The target was the UPF0260 protein YcgN from Gammaproteobacteria: MADTLMSDTPFWQRKTLDEMTDAEWESLCDGCGQCCLHKLMDEDTDEIYFTNVACRQLNIKTCQCRHYERRFEFEPDCIKLTRENLPDFEWLPMTCAYRLLAEGKPLPTWHPLLTGSKAAMHGERISVRHIAVKESEVRDWQDHILNKPSWAE

The starting design was a 69-residue minibinder: NRLEEARRILEELYEKYKEKYRGMKIRFFRELKRYAKRELGLSQEDAIEVLRKVFGIPPEQKGYIDSHQ

The predicted pose of the binder on its target:
């Protein structure tokens, strides 16, 4: 309790990921929506391709899941990022707070925890808002494969 | 016949490990394909054909495995 009282050091700088409360853990997500884009694996080569095709449950304008609390009922393949499985997701965006903090790096200056809203994140074009297409609009999935966009580096 | 035996084995592995691989469909498919080739002696083509059925991948989806991963 005393260690969680308002200090000058934000929780993400003074706590390890394992020490965070569930509320603190969830607050690290910047809401970019990149995890809600479909990935394709070539069944012959095992190569993984990222696409701009959004999960059916993603509101592309807000980059928020329409049914977040029940997401696994609608999308059994949806990920649940945990402290234990975080190392398994090497494909997380370079801007993802979970990846950055696990690597001992600071949050980006536009992060909602630093700015108070998602506006800067969207303005830096981090979110999928500007690239995503609805799953229902896809005719040929190969046309939607991304070629290493700069935000994925 | 041989493919039928392989399918039964792969279905058992799928059911046994599907909770461990929740949200990791691409990794799961890849691991079972490796197993089918190394341990069951299937060709790549046969392994893919059987596993598409095991994972319930629609026949109209060709050439790729789709996931939110």
């Amino acid at each position: 309790m005393a260690d969680t009282l308002m200090s000058d050091t934000p929780f993400w700088q003074r706590k390890t990921l394992d020490e965070m409360t569930d509320a603190e853990w969830e607050s690290l997500c910047d809401g970019c929506g990149q995890c809600c884009l479909h990935k394709l694996m070539d069944e012959d080569t095992d190569e993984i391709y990222f696409t701009n095709v959004a999960c059916r449950q993603l509101n592309i304008k807000t980059c928020q899941c329409r049914h977040y609390e029940r997401r696994f009922e609608f999308e059994p393949d949806c990920i649940k990022l945990t402290r234990e499985n975080l190392p398994d997701f090497e494909w997380l965006p370079m801007t993802c707070a979970y990846r950055l903090l696990a690597e001992g790096k600071p949050l980006p200056t536009w992060h909602p925890l630093l700015t108070g809203s998602k506006a800067a994140m969207h303005g830096e074009r981090i979110s999928v808002r500007h690239i995503a297409v609805k799953e229902s609009e896809v005719r040929d999935w190969q046309d939607h494969i991304l070629n290493k966009p700069s935000w994925a580096e | 016949n041989r493919l039928e035996e392989a399918r039964r084995i792969l279905e058992e592995l799928y059911e046994k490990y599907k909770e461990k691989y929740r949200g990791m469909k691409i990794r799961f498919f890849r691991e079972l394909k490796r197993y089918a080739k190394r341990e069951l002696g299937l060709s790549q083509e046969d392994a893919i054909e059987v596993l598409r059925k095991v994972f319930g991948i629609p026949p109209e989806q060709k050439g790729y495995i789709d996931s939110h991963q």

The site centred on the target's K39–D42 strand, with acidic residues (E43, D44, D46, D77, D88) around a hydrophobic set (L40, M41, I48, W141). The binder paired its own short strand, Y64–S67, with that strand and brought its second and third helices against the site. All structures and binding effects here were computed, and none is an experimental finding.

Under R52→F and Y64→F, the interface was predicted to become far weaker. Binder F52 still touched target E43 but could not keep the arginine's salt bridge, while F64 lay against target L40 and W141 as the tyrosine had. The lost charge pair was a plausible cause, though the missing hydroxyl may also have mattered.

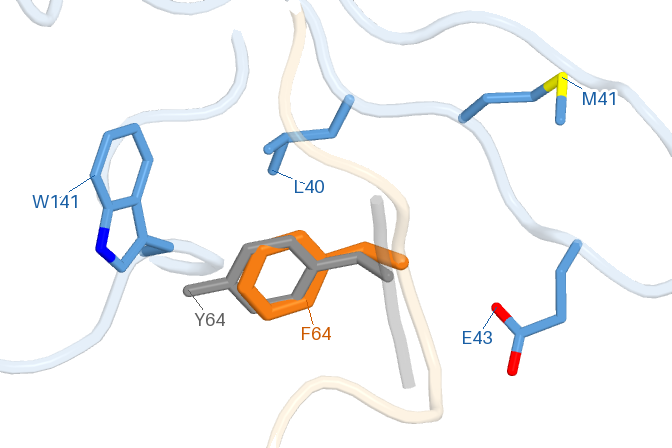
Y64→F near target L40, M41 and W141, with the old side chain gray, the new one orange and target residues blue. Only one of the repeated predictions is pictured each time, with dashes for its possible hydrogen bonds; a bond that most other predictions lack is treated as absent in the text.

With R27→K and I65→A, interaction was disfavoured in the prediction. Binder K27 preserved the salt bridge to target D88. Alanine at 65 lost the packing against target M41 and E43 and the backbone hydrogen bond to M41, suggesting that strand pairing needed support from a larger side chain.

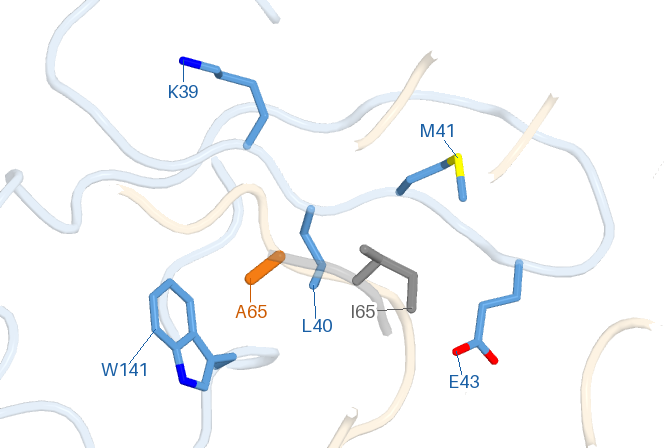
I65→A beside target L40, M41 and E43.

The variant carrying G63→V, Y64→I, I65→F and H68→Q was predicted to perform worse than the parent sequence. The binder strand appeared to slip by one residue: I64 took over the backbone bond to target M41, and F65 moved onto target L40 and W141. Binder D66 also lost its hydrogen bond to target H38.

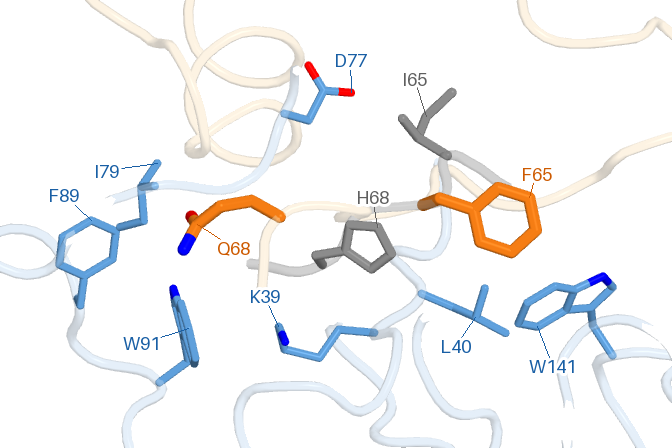
H68→Q and I65→F among target K39, L40, D77 and W141.

For I65→W with H68→N, the binding prediction was unfavourable. Binder W65 held on to target M41 but not E43. N68 hydrogen-bonded to target H38 but gave up the histidine's contacts with C55, E75 and K39, so the new bond may not have repaid the lost packing.

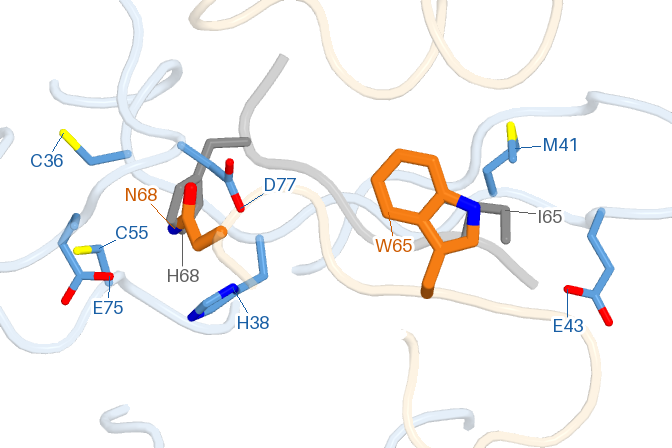
H68→N and I65→W near target H38, M41 and E43, with the old binder laid onto the new pose.

Together, R30→I and I48→S reduced predicted affinity. Binder I30 touched target M41 and D46 as the arginine had. Binder I48 had rested against target E43 and D44, whereas the smaller serine only grazed E43, which may explain the decline.

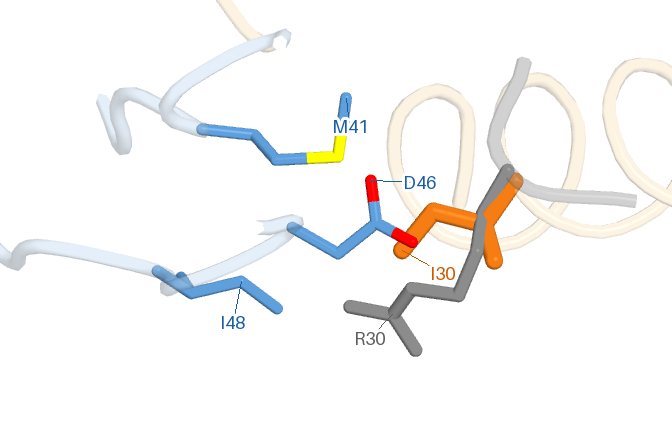
R30→I beside target M41, D46 and I48.

Under K25→S, Y64→W, I65→V and D66→E, the modelled interface became weaker. Binder W64 reached a broader patch, including target Y49, Q142 and I145. However, S25 lost the salt bridge to target D77, and E66 left target H38 to sit near the like-charged E135. These electrostatic costs may have outweighed the added packing.

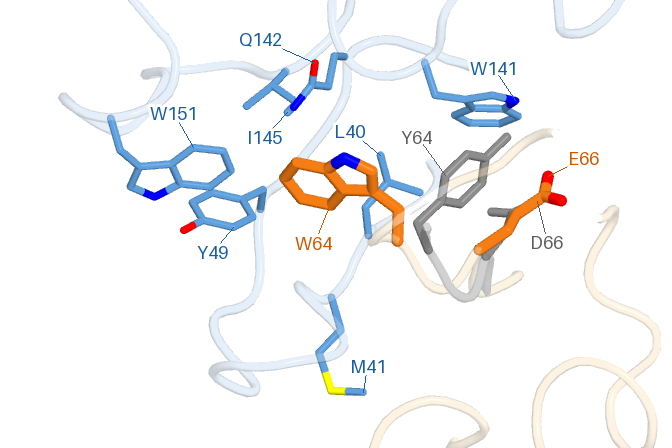
Y64→W and D66→E among target L40, Y49, W141 and Q142.

With R52→K and I65→L, interaction was predicted to be disfavoured. Binder K52 kept the salt bridge to target E43, but L65 moved from target M41 to L40 and W141, losing its backbone bond. Even an exchange between isomers seemed able to unsettle the strand, although it was not tested alone.

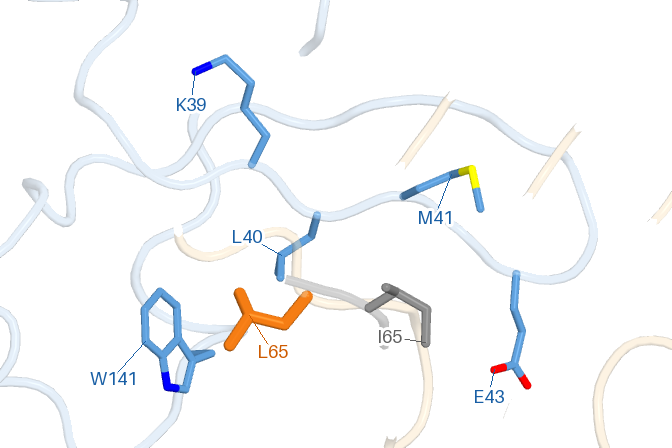
I65→L near target L40, M41 and W141.

The form with K25→P and Q61→Y was computed to perform worse than the parent sequence. Binder P25 lost the salt bridge to target D77 and may also have disturbed its helix. Y61 offered little in return, only brushing target W141.

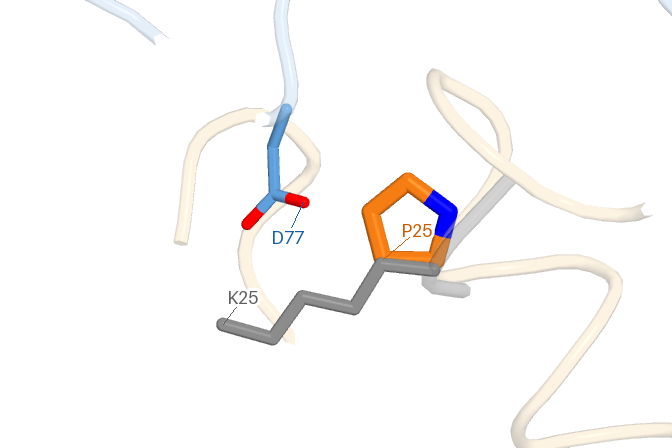
K25→P beside target D77.

For K33→R, Y64→L, I65→A and H68→F, the binding prediction was strongly unfavourable. The original residues had formed a salt bridge with target D46 and packed against H38, L40, M41 and W141. The variant could not be placed reliably on the target, so no particular contact could explain the result.

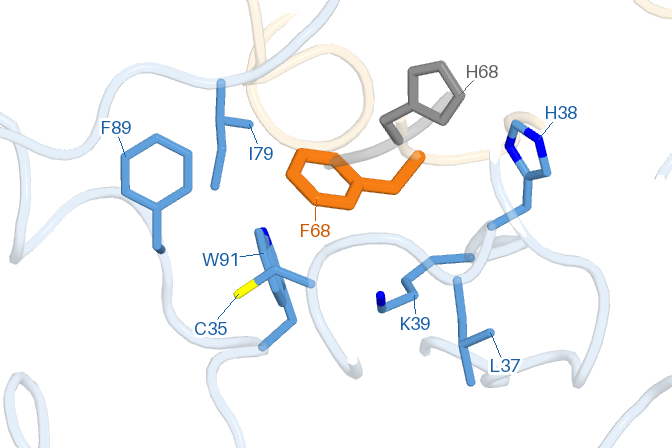
H68→F with target H38, K39, F89 and W91.

The combination of K25→R, I26→F, I65→F and D66→T enhanced predicted affinity and became the parent sequence. Binder R25 kept the salt bridge to target D77, and F26 added target L40 to the existing contacts with K39, M41 and I48. F65 retained the backbone bond to target M41, unlike in the earlier slipped strand. T66 traded target H38 for W141 while staying on L40. Better coverage of the hydrophobic patch was a likely explanation, but no single change could be credited.

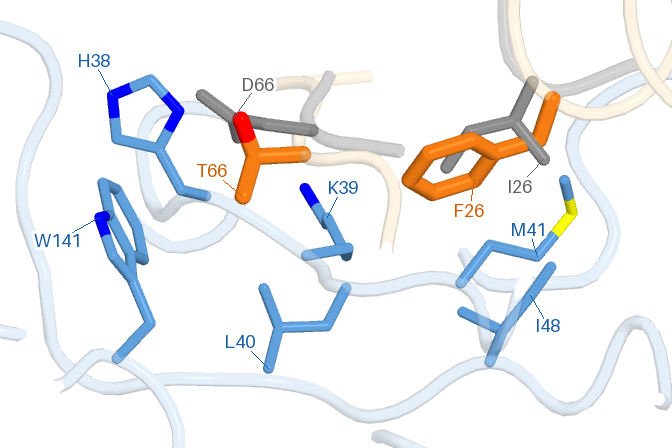
I26→F and D66→T among target K39, L40, M41, I48 and W141.

Under R27→H, I48→V, I57→L and G63→V, the predicted interface became far weaker than that of the new parent sequence. Binder H27 lost the salt bridge to target D88, and V48 lost contact with target D44. The backbone pairing of binder 63 and 65 with target E43 and M41 also broke, perhaps because valine cannot readily adopt conformations open to glycine.

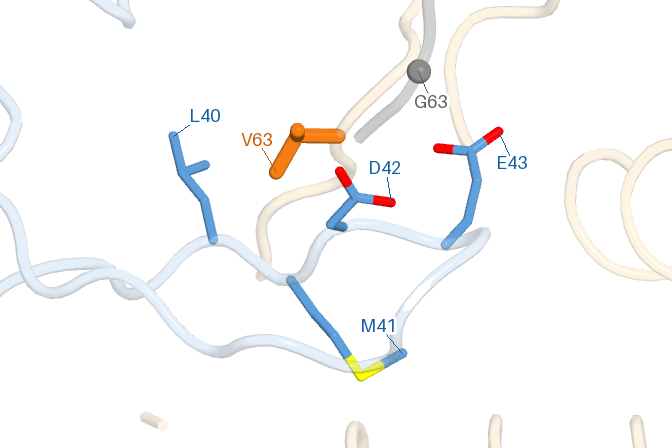
G63→V beside target M41, D42 and E43.

With P59→A and H68→I, interaction was predicted to be favoured, and both changes were carried forward. In the parent sequence, binder H68 had lain against target H38, D77 and C78. I68 packed against target H38 and C55 and made a backbone hydrogen bond to K39, possibly securing the strand's end. Binder position 59 had no lasting target contact either way, though an effect on its loop could not be excluded.

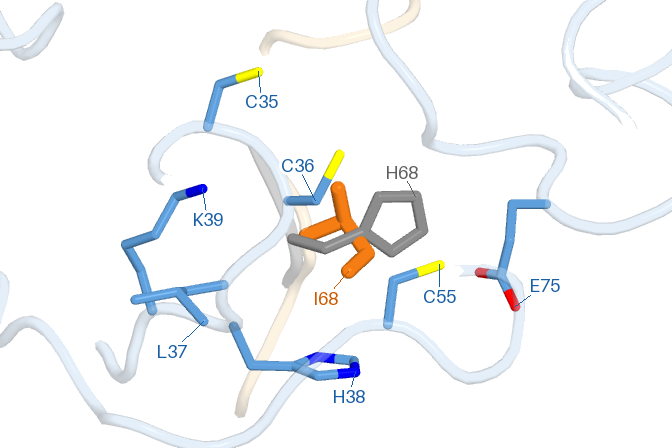
H68→I near target H38, K39 and C55.

The variant with R25→E, F29→L, Q44→R and Y64→W was predicted to perform far worse than the parent sequence. Binder E25 faced target D77 with a like charge, probably turning attraction into repulsion. R44 gained a salt bridge to target D44, and W64 again exchanged target W141 for a wider patch, but neither rescued the variant.

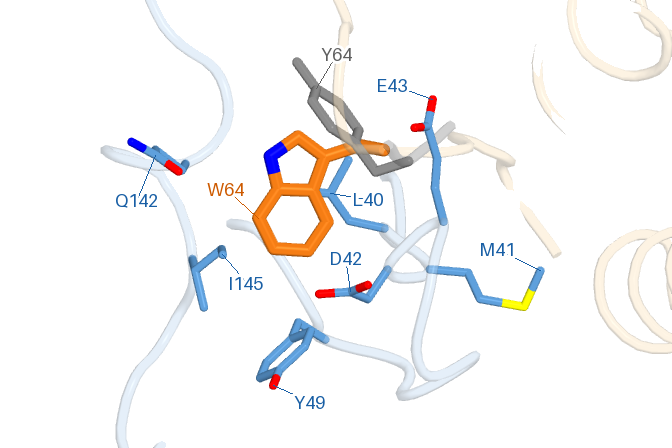
Y64→W among target L40, Y49, Q142 and I145.

For M24→W with Y64→V, the computed effect on binding was strongly unfavourable. Binder W24 exchanged target F89 for I79, V64 exchanged target W141 for Q142, and F65 stopped packing against target M41. Losing the contacts with aromatic residues may have loosened both regions.

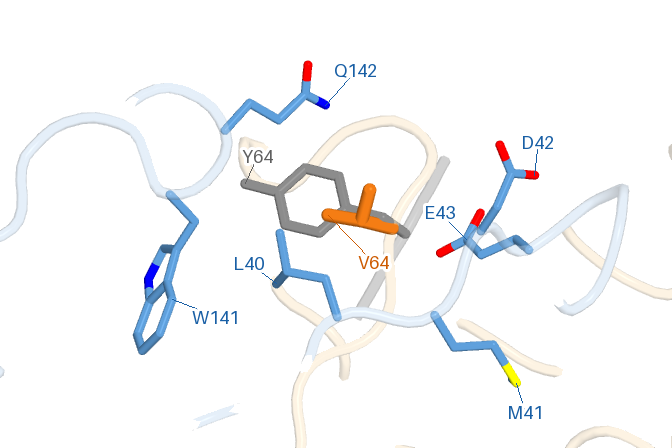
Y64→V near target L40, W141 and Q142.

The substitutions G63→Y and I68→F greatly reduced predicted affinity. Binder Y63 lost the backbone bond to target E43, and F68 left target H38, C55 and K39 for glancing contact with D77 and C78. Between them, binder Y64 and T66 came off target W141, as though the strand had been dislodged from both ends.

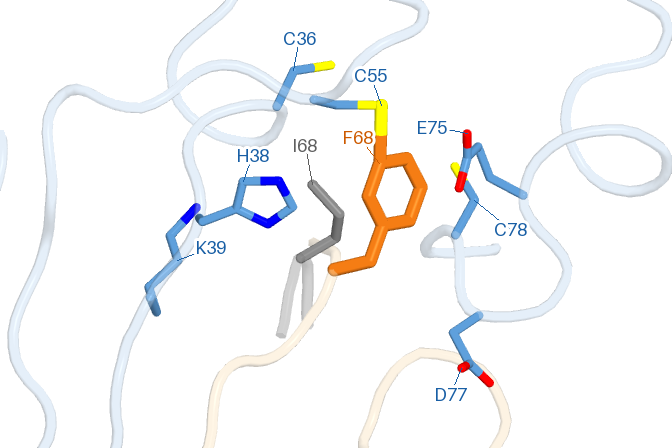
I68→F among target H38, C55, D77 and C78.

Under F26→Y, Y64→F, T66→F and I68→F, the interface was predicted to become weaker. Binder Y26 gained a hydrogen bond to target W91 but kept only M41 of its packing partners. F64, F66 and F68 paired with the backbone of target E43, M41 and K39, roles previously held by binder 63, 65 and 67. This shift removed positions 64 and 66 from target L40 and W141, probably at a cost.

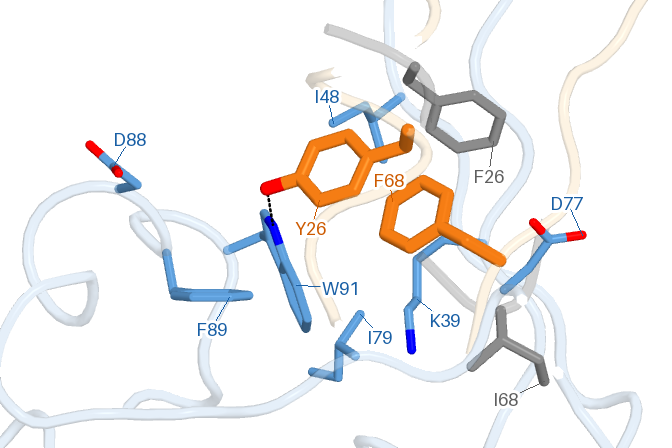
I68→F and F26→Y among target K39, I48, I79 and W91.

The best design, predicted to bind far better than the start, carried K25→R, I26→F, P59→A, I65→F, D66→T and H68→I: NRLEEARRILEELYEKYKEKYRGMRFRFFRELKRYAKRELGLSQEDAIEVLRKVFGIPAEQKGYFTSIQ

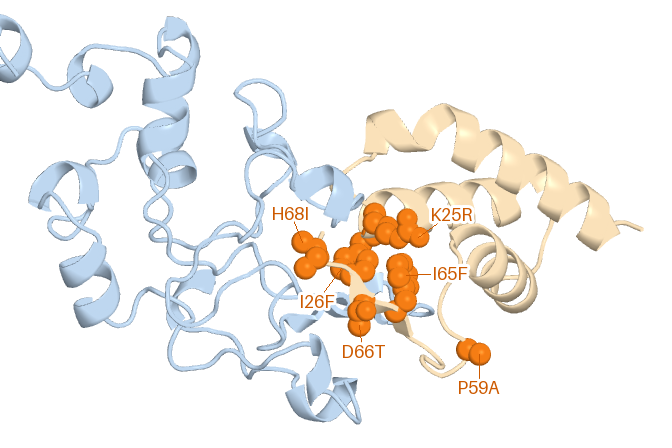
The final complex, with the target pale blue, the binder pale orange and side chains that differ from the start as orange spheres.

The predictions favoured a binder strand held in register, with G63, F65 and S67 paired to the backbone of target E43, M41 and K39. Packing surrounded it: binder F26 and F65 on target M41, Y64 and the uncharged T66 on target L40 and W141, and aliphatic I68 on target H38 and C55. Basic side chains at binder 25, 27, 33 and 52 met target D77, D88, D46 and E43, respectively.

The predictions went against variants that removed those salt bridges, replaced binder G63 or Y64, shrank binder I48, or put alanine at 65 or phenylalanine at 68. These changes always came with others, so each warning remained an inference. Overall, added bulk was favoured only where the strand pairing and charge pairs survived.